Biochemist: What stands out at this site is a tryptophan on a helix, with a tyrosine beside it and arginines close by. It belongs to a peptidoglycan binding-like domain from Streptomyces, and the binder is an antibody Fv.
The target sequence is MDPDGAGTLREGATGPEVTELQQRLLRIPDVYRDGATSGSYDPTLTAAVARFQLWYGIRGDETGVYGNDTRAALESRTAPVSG
The starting heavy and light chains are VH: QVQLPESGPRLVKPSETLSLTCSVSGESISSSRYMWTWIRQHPGKGLEWIGNIFVMGITSYSPSLKTRLTISIDTSKNQFYLRLNSATAADTAVYYCARFPMGGLEEIDDKEQRPVWGQGTTVTVSS VL: DIVMTQSPLSLPVTPGEPASISCRSSQSLLTPTGISLLDWYLQKPGQSPQLLIYLASNRFSGVPDRFSGSGSGTYFTLKISRVEAEDVGVYYCMQTLDLEFTFGQGTKVEIK

This is the structural model for those sequences.
Amino acid sequence: MDPDGAGTLREGATGPEVTELQQRLLRIPDVYRDGATSGSYDPTLTAAVARFQLWYGIRGDETGVYGNDTRAALESRTAPVSG
Amino acid sequence: QVQLPESGPRLVKPSETLSLTCSVSGESISSSRYMWTWIRQHPGKGLEWIGNIFVMGITSYSPSLKTRLTISIDTSKNQFYLRLNSATAADTAVYYCARFPMGGLEEIDDKEQRPVWGQGTTVTVSS
Amino acid sequence: DIVMTQSPLSLPVTPGEPASISCRSSQSLLTPTGISLLDWYLQKPGQSPQLLIYLASNRFSGVPDRFSGSGSGTYFTLKISRVEAEDVGVYYCMQTLDLEFTFGQGTKVEIK
């Protein structure tokens, strides 16, 4: 179990974990509009995370922040992105 | 108790900027999972959504107003703001600020999940 | 841009009688989880709006059980089983899909 902050992604974050988030969100219908797999957590990605939280009723994380509750919900709805 | 008093000039001249402040009391604007919202109501008319801002500065604007509209937030003052440029008589209305919960309201709580509205302030755009 | 259309816009009622208000959206308000992002508000004379029904059919805390909401997707109904004098005011449906809001035009309920 990761400590808070170790697995949390927010605007300004970069790296392969952001790319995985982007890839998973692109597989959810209509959430990540004009989305990219840039590896950069930009305002467009922030809005997409917020929309995902709204549509799927996720309340345990800060709006637009990819925390533990949002991650659990997204991963449960998407298969692993490897391959 | 959360309260959202609106403040600002009640009379605005045509072509000037309509500027309002919503002062949030009873909670921190930076610690919430809310949409901070401006809504207006023209005389004798219904409610019209103006726009939202989240604590991170994400905004959503009404398409009819977005070219003239700026909503901003100052977490250090616990306030958020409305600026509507190039005012006309058509902007005369009662203006409300409001707090809406993020996500559904399926877990009805009392204080932290409920929407909260300000009391409204009338702004008249006239020479 | 989602357009919300209410009917009727004016609804005079006799106390004790039922009332029904409809709201239609120009596009579906369903989330992928099957929840309709549609709320009902009442604005009593001289007051700020107050929440009655959220997510199409859930009565907000403290709202009398004579109020009920139904519908899904694009068509929604608010019913008052027996109108009381305190129920006068303007009723609005509001959609919250896509991090935006849109209100219907309002339905003015008044005692005739």
């Amino acid at each position: 179990m990761d400590p808070d902050g170790a697995g949390t992604l927010r605007e300004g974050a970069t790296g392969p974990e952001v790319t995985e988030l982007q890839q998973r969100l692109l597989r959810i219908p209509d959430v990540y509009r004009d989305g990219a797999t840039s590896g950069s957590y930009d305002p467009t990605l922030t809005a997409a995370v917020a929309r995902f939280q709204l549509w799927y009723g996720i309340r345990g994380d800060e709006t637009g922040v990819y925390g533990n509750d949002t991650r659990a919900a997204l991963e449960s709805r998407t298969a692993p992105v490897s391959g | 108790q959360v309260q959202l008093p609106e403040s600002g000039p009640r009379l605005v001249k045509p072509s000037e900027t309509l500027s309002l402040t919503c002062s949030v009391s009873g909670e921190s604007i930076s610690s919430s999972r809310y949409m901070w919202t401006w809504i207006r109501q023209h005389p004798g008319k219904g409610l019209e959504w103006i726009g939202n801002i989240f604590v991170m500065g994400i905004t959503s604007y009404s398409p009819s107003l977005k070219t003239r509209l700026t909503i901003s937030i100052d977490t250090s003052k616990n306030q958020f703001y409305l600026r509507l440029n190039s005012a006309t008589a058509a902007d005369t209305a009662v203006y409300y600020c409001a707090r809406f919960p993020m996500g559904g309201l399926e877990e009805i709580d009392d204080k932290e999940q409920r929407p909260v509205w300000g009391q409204g302030t009338t702004v008249t755009v006239s020479s | 841009d989602i357009v919300m259309t209410q009917s009727p816009l004016s609804l005079p009622v006799t106390p004790g009688e039922p009332a029904s208000i409809s709201c239609r959206s120009s596009q579906s308000l369903l989330t992928p989880t099957g929840i309709s992002l549609l709320d009902w508000y009442l604005q009593k004379p001289g007051q700020s709006p107050q929440l009655l029904i959220y997510l199409a059919s859930n009565r907000f805390s403290g709202v009398p059980d004579r109020f009920s909401g139904s519908g899904s997707g694009t068509y929604f109904t608010l019913k008052i089983s027996r109108v009381e004098a305190e129920d006068v005011g303007v009723y609005y449906c509001m959609q919250t899909l896509d991090l935006e809001f849109t209100f219907g035009q309002g339905t003015k309920v008044e005692i005739k």
How does the starting design meet that tryptophan?

Structural biologist: With its light chain. L:T31 and L:P32 in CDR-L1 and L:L97 in CDR-L3 lie against target W55, L:T33 rests on target Y56, and L:L37 reaches target L54. L:D98 forms salt bridges with target R33 and R51. The heavy chain covers target T46 and T63 with H:F54, H:M56, H:I58 and H:M102, while H:E106 pairs with target R59. Numbering is sequential along each chain. Every structure and every outcome here is computed; nothing has been measured.

Biochemist: Take the mutant with H:G104->L, H:L105->M and H:E106->K in CDR-H3, plus L:L99->P in CDR-L3. What happens?

Structural biologist: It is predicted to destabilize the complex, so the start remains the best design so far. H:E106 had a salt bridge with target R59, and L:L99 lightly touched the helix around target R51. The mutant has no reliable predicted placement, so its new contacts can't be read. One likely factor is charge: lysine would set positive against positive at target R59.

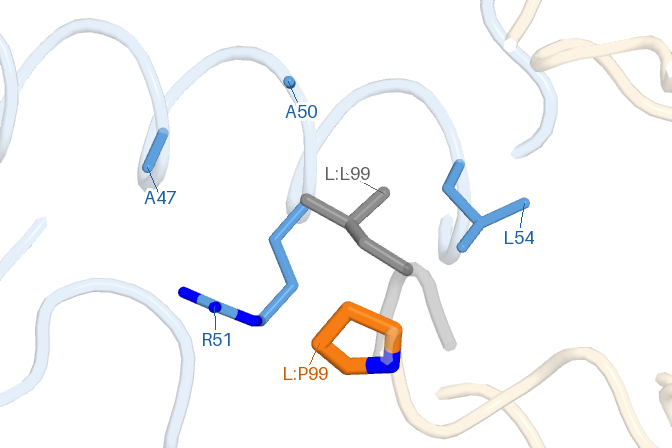
Close-up of L:L99->P, old side chain gray and new one orange, laid onto the earlier design's pose, with target A47, A50, R51 and L54 in blue. Dashes in these pictures mark polar contacts in a single prediction; the text follows the consensus of the predictions, so the two can differ.

Biochemist: Next, H:G57->S in CDR-H2 with L:T33->I in CDR-L1?

Structural biologist: Predicted binding is improved, and this mutant becomes the best design so far. L:I33 stays against target Y56, as the threonine did, and H:S57 now grazes target E11, where the glycine had no steady contact. Nearby, H:V55 gains target T63 and H:I58 gains target P43, while H:M56 lets go of T63. Isoleucine probably suits the tyrosine's ring because it is larger and greasier than threonine, though the pair was only tested together.

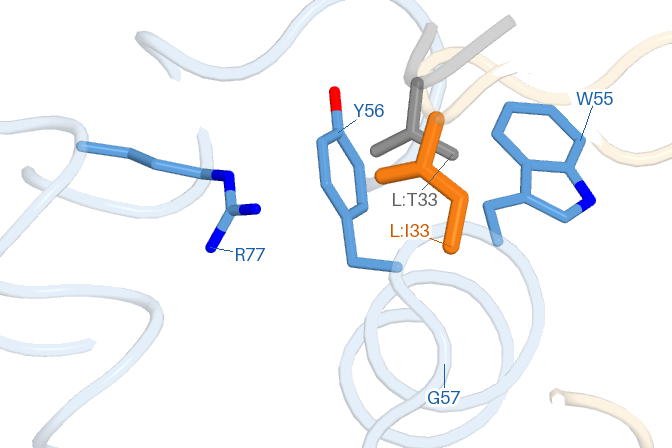
Close-up of L:T33->I with target W55, Y56, G57 and R77.

Biochemist: And L:T31->K in CDR-L1 with L:L99->I in CDR-L3?

Structural biologist: This mutant is much less likely to bind, by the model, and is dropped. L:T31 had been lying against target W55 and L:L99 against target R51; afterwards no dependable pose remains. The lysine is the more drastic change, putting a long charged chain where a small one met the tryptophan, but the two effects can't be separated.

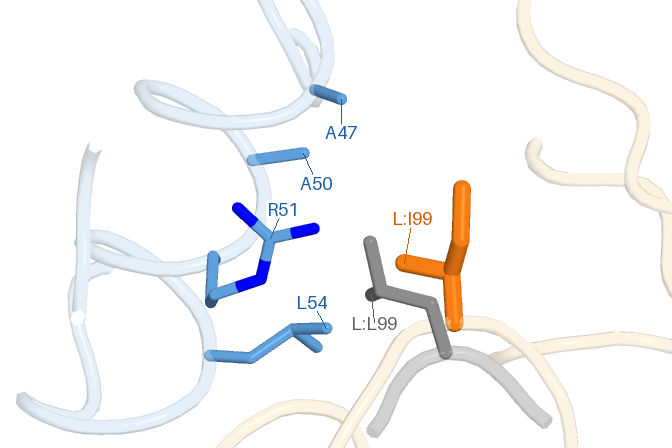
Close-up of L:L99->I with target A47, A50, R51 and L54.

Biochemist: What about H:I58->G in CDR-H2, H:G103->E in CDR-H3, and L:T31->S with L:I33->N in CDR-L1?

Structural biologist: Strongly disfavored by the calculation, so the best design so far stands. H:I58 had covered target P43 and T46, and L:I33 target Y56. Glycine has no side chain to cover anything, and asparagine is polar where isoleucine was greasy; both plausibly hurt. The predicted pose is too uncertain to show what replaces those contacts, or to apportion blame among the substitutions.

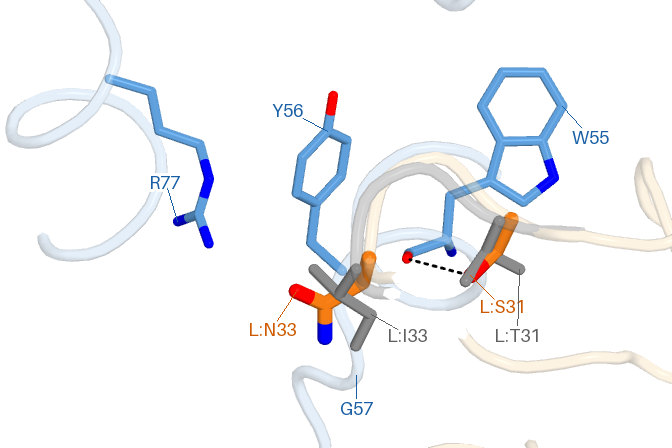
Close-up of L:I33->N and L:T31->S with target W55, Y56, G57 and R77.

Biochemist: Then L:P32->E in CDR-L1 and L:D98->Q in CDR-L3?

Structural biologist: Predicted binding is sharply reduced, and the mutant is set aside. L:P32 had touched both target W55 and Y56, while L:D98 held target R33 and R51 through salt bridges. Glutamine is neutral, so it can't keep those ionic pairs, which may explain much of the loss. The glutamate could contribute too, and the model gives no trustworthy placement to check.

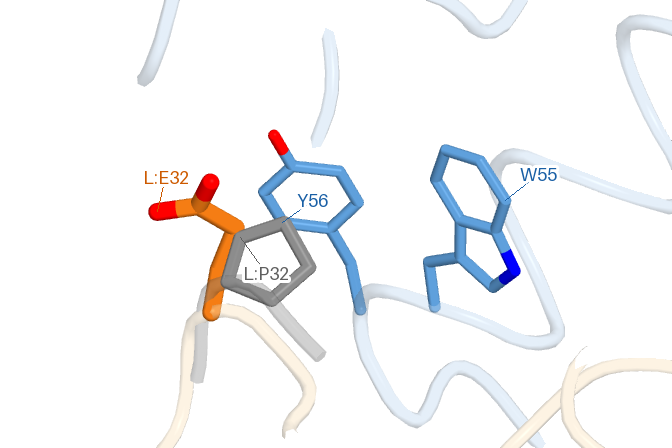
Close-up of L:P32->E, laid onto the earlier design's pose, with target W55 and Y56.

Biochemist: Now two tyrosines: L:L37->Y in CDR-L1 and L:L97->Y in CDR-L3?

Structural biologist: The calculation favors this mutant, which is carried forward. L:Y37 still lies against target L54, and its side chain adds a hydrogen bond to that residue's backbone. L:Y97 keeps what the leucine had, contact with target W55 and a hydrogen bond from its own backbone. Tyrosine offers both a ring and a polar hydroxyl, a likely advantage over leucine here. Less helpfully, H:R33 now sits near target R59, like charge near like.

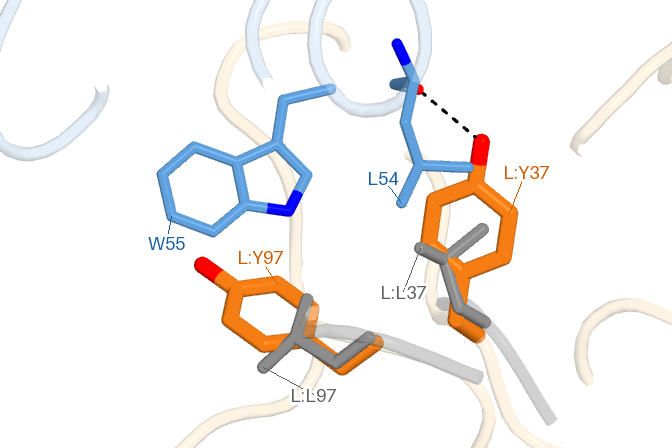
Close-up of L:L97->Y and L:L37->Y with target L54 and W55.

Biochemist: On that background, H:I58->V in CDR-H2 with H:M102->F in CDR-H3?

Structural biologist: It is predicted to stabilize the complex and is the new best design so far. H:M102 had touched only target T63; H:F102 also covers target A50 and L54. H:V58 keeps target T46 and adds A47. Elsewhere, H:S57 gains a hydrogen bond to target E11, the backbone of H:G103 gains one to target R59, and H:R33 no longer crowds that arginine. The broad, greasy phenylalanine ring probably helps, but the valine came with it.

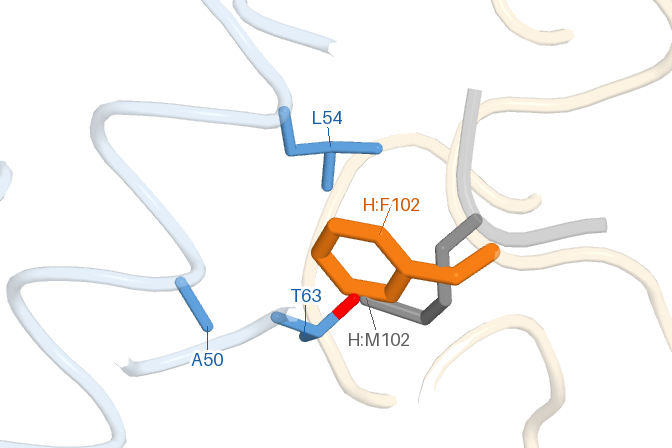
Close-up of H:M102->F with target A50, L54 and T63.

Biochemist: How does the mutant with H:S57->A, H:E106->D, L:I35->T and L:Y37->E fare?

Structural biologist: Far worse than the best design so far, by the model, so it goes no further. H:D106 keeps the salt bridge with target R59 but loses the glutamate's closer packing. H:A57 gives up the hydrogen bond to target E11. L:E37 loses target L54 altogether, and L:T35 replaces a residue that had only light contact. Swapping a ring for a charge beside a leucine is a reasonable suspect, not a proven one.

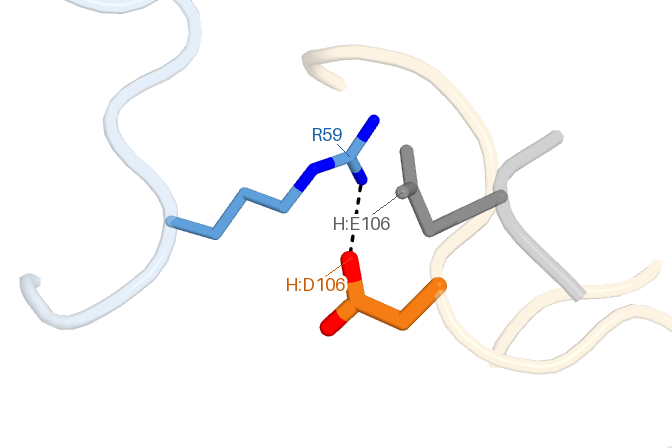
Close-up of H:E106->D with target R59.

Biochemist: And H:F102->R with H:E106->S in CDR-H3, plus L:Y97->K and L:L99->T in CDR-L3?

Structural biologist: This one is predicted to destabilize the complex severely; nothing is carried forward. The residues replaced had met target A50, L54 and T63 (H:F102), R59 (H:E106), W55 (L:Y97), and A47 and R51 (L:L99). No convincing pose survives. Arginine and lysine probably fit poorly where aromatic rings had met mostly nonpolar surface, but four simultaneous changes leave the main cause open.

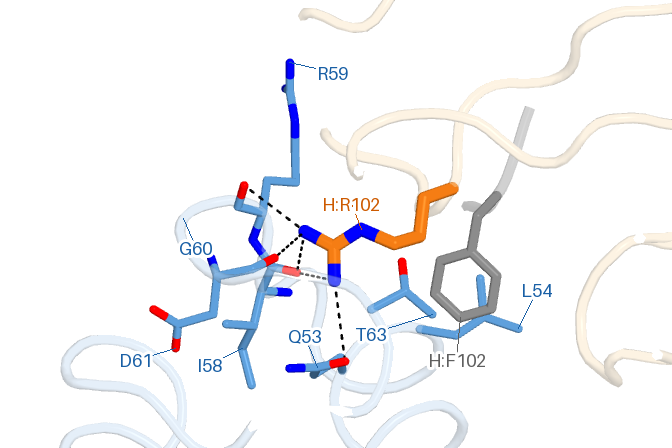
Close-up of H:F102->R with target Q53, L54, I58, R59, G60, D61 and T63.

Biochemist: H:F54->T in CDR-H2 and L:I33->P in CDR-L1?

Structural biologist: Predicted binding is greatly reduced, and the best design so far is kept. L:P33 still touches target Y56, but H:T54 keeps only target T63 where H:F54 had also reached A50. The whole pose shifts: H:S32 and H:V55 lose target T63, and H:S57 loses E11, while H:R33, H:M56 and H:F102 find new neighbors in target R59, E62 and Q53. Threonine's smaller greasy surface may matter, but the contacts don't show which substitution moves the pose.

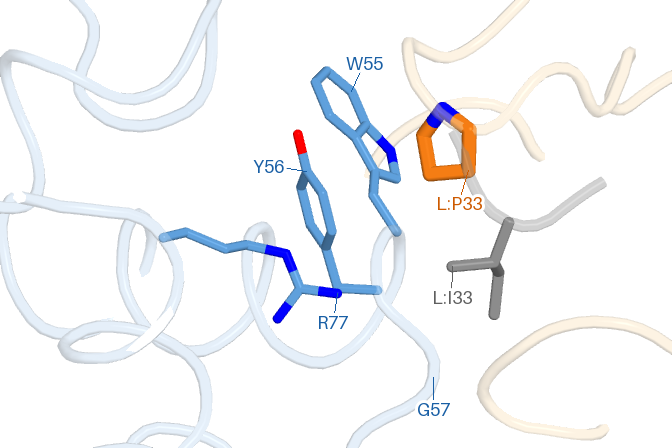
Close-up of L:I33->P with target W55, Y56, G57 and R77.

Biochemist: H:E106->P in CDR-H3 with L:T31->V in CDR-L1?

Structural biologist: Predicted binding is essentially unchanged, so the best design so far stays in place. H:P106 only brushes target R59, and the salt bridge is gone. L:V31 remains against target W55, as the threonine was. Either that ionic pair adds little in this setting, or valine makes up for its loss; the contacts can't say which.

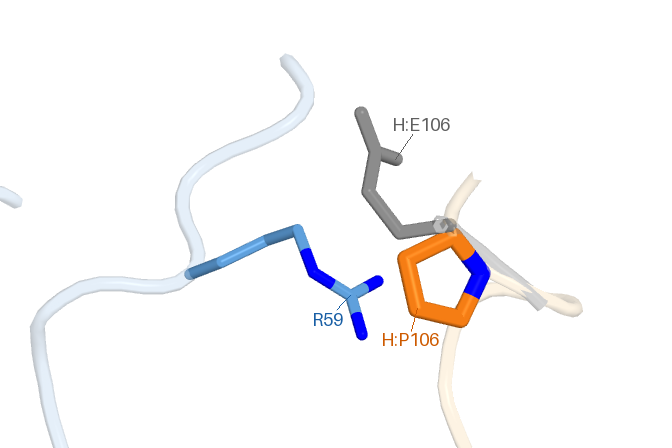
Close-up of H:E106->P with target R59.

Biochemist: Consider H:M35->F in CDR-H1, H:D109->E and H:D110->E in CDR-H3, and L:T96->G in CDR-L3?

Structural biologist: More likely to bind, by the model, and carried forward. Yet the three heavy-chain positions have no steady target contact before or after, and position L:96 merely grazes target L54 both times. The changes appear elsewhere: the backbone of H:G104 bonds to target R59, the side chain of L:T31 bonds to the backbone of target W55, and L:L99 trades target A47 for A50. H:F54 loses T63. Any benefit seems indirect, and the contacts don't explain its source.

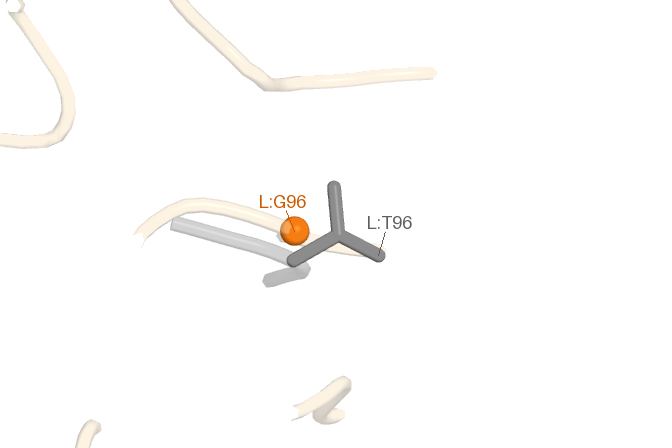
Close-up of L:T96->G, with no target residue close enough to be drawn.

Biochemist: H:F102->L in CDR-H3 with L:I33->A in CDR-L1?

Structural biologist: Disfavored by the calculation, so the previous design is retained. H:L102 keeps target L54 and T63 but loses A50. L:A33 still touches target Y56 and even gains a backbone hydrogen bond with W55, while L:L99 drops L54. Both new side chains are smaller, and the lost greasy surface probably outweighs the extra bond.

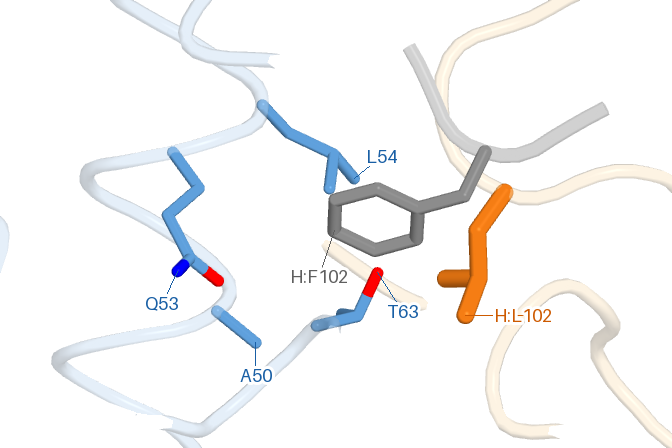
Close-up of H:F102->L with target A50, Q53, L54 and T63.

Biochemist: H:R33->S in CDR-H1, H:S57->Y in CDR-H2, and L:Y97->G with L:L99->N in CDR-L3?

Structural biologist: The model rates this mutant far less likely to bind, and it is rejected. By now H:R33 had been lying along target R59 and bonding to its backbone; H:S33 only skims T63. H:Y57 loses target E11 and P43. L:G97 keeps the backbone bond to target W55 but not the ring's contact, and L:N99 has only a light hold on the helix. Lost side-chain surface is a fair explanation, shared among all four.

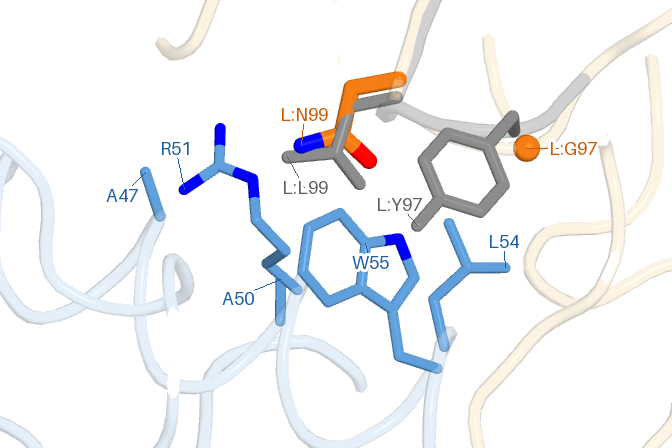
Close-up of L:L99->N and L:Y97->G with target A47, A50, R51, L54 and W55.

Biochemist: H:G104->Y and H:E106->Q, both in CDR-H3?

Structural biologist: No real change in predicted binding, so the best design so far holds. H:Q106 replaces the salt bridge to target R59 with a hydrogen bond, and H:Y104 settles on target G57. In exchange, the backbone bonds from H:G103 and H:G104 to R59 disappear, as do the bond from L:T31 to W55 and the contact between L:L99 and L54. Gains and losses may roughly cancel.

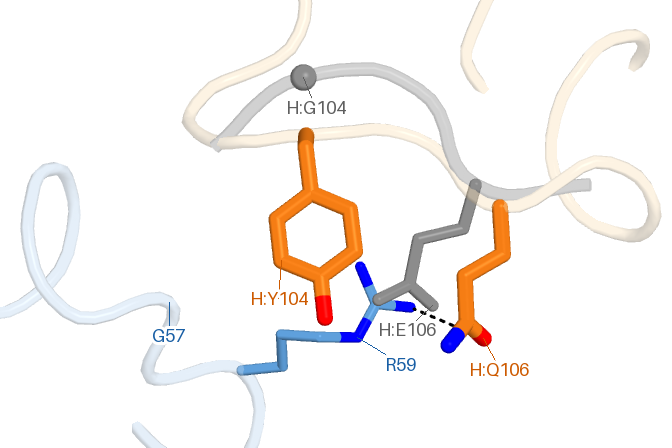
Close-up of H:E106->Q and H:G104->Y with target G57 and R59.

Biochemist: And H:R33->L in CDR-H1 with H:F102->S in CDR-H3?

Structural biologist: It is predicted to weaken binding, and it is not kept. H:L33 has no steady contact, so the hold on target R59 and its backbone is lost. H:S102 bonds to target T63 but no longer covers A50 or L54. A small polar serine probably can't replace the phenylalanine's greasy surface, though losing the arginine may count as well.

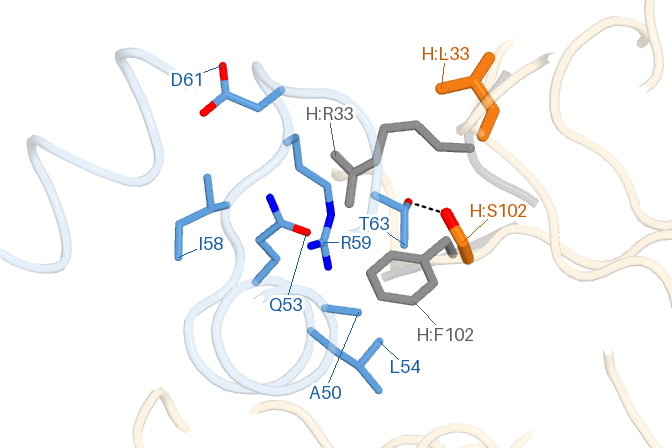
Close-up of H:F102->S and H:R33->L with target A50, Q53, L54, I58, R59, D61 and T63.

Biochemist: So which design finishes on top?

Structural biologist: The mutant that brought in H:M35->F, H:D109->E, H:D110->E and L:T96->G, on top of the earlier accepted substitutions. It is predicted to bind far better than the start, with a confidently modelled interface.
The final heavy and light chains are VH: QVQLPESGPRLVKPSETLSLTCSVSGESISSSRYFWTWIRQHPGKGLEWIGNIFVMSVTSYSPSLKTRLTISIDTSKNQFYLRLNSATAADTAVYYCARFPFGGLEEIEEKEQRPVWGQGTTVTVSS VL: DIVMTQSPLSLPVTPGEPASISCRSSQSLLTPIGISYLDWYLQKPGQSPQLLIYLASNRFSGVPDRFSGSGSGTYFTLKISRVEAEDVGVYYCMQGYDLEFTFGQGTKVEIK

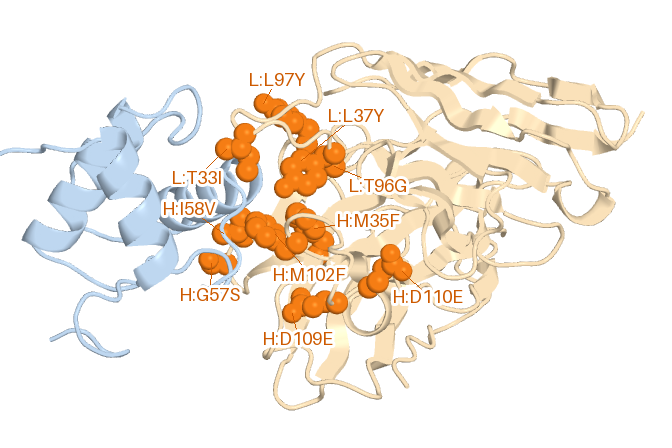
The whole final complex, target pale blue and binder pale orange, with side chains that differ from the start as orange spheres.

Biochemist: What, then, does this target want from a binder?

Structural biologist: Around target W55 and Y56, the predictions favor a light chain with a small uncharged residue at L:31 (threonine or valine), proline at L:32, isoleucine at L:33, and tyrosines at L:37 and L:97. They favor an acid at L:98 for target R33 and R51, and leucine at L:99, where every replacement came in a losing mutant. On the heavy chain, they favor phenylalanine at H:102 over target A50, L54 and T63, a compact greasy residue at H:58 near T46, serine at H:57 facing E11, and arginine at H:33 along R59. H:E106 is less strict: proline and glutamine both came in mutants that held level.

Biochemist: And what should be avoided?

Structural biologist: The predictions speak against charged or small polar side chains where greasy ones cover the helix, above all at H:102, and against lysine facing target R59. Most substitutions were tested in company, so these are leanings for single positions, not proofs. Whether any of these designs truly binds remains unknown.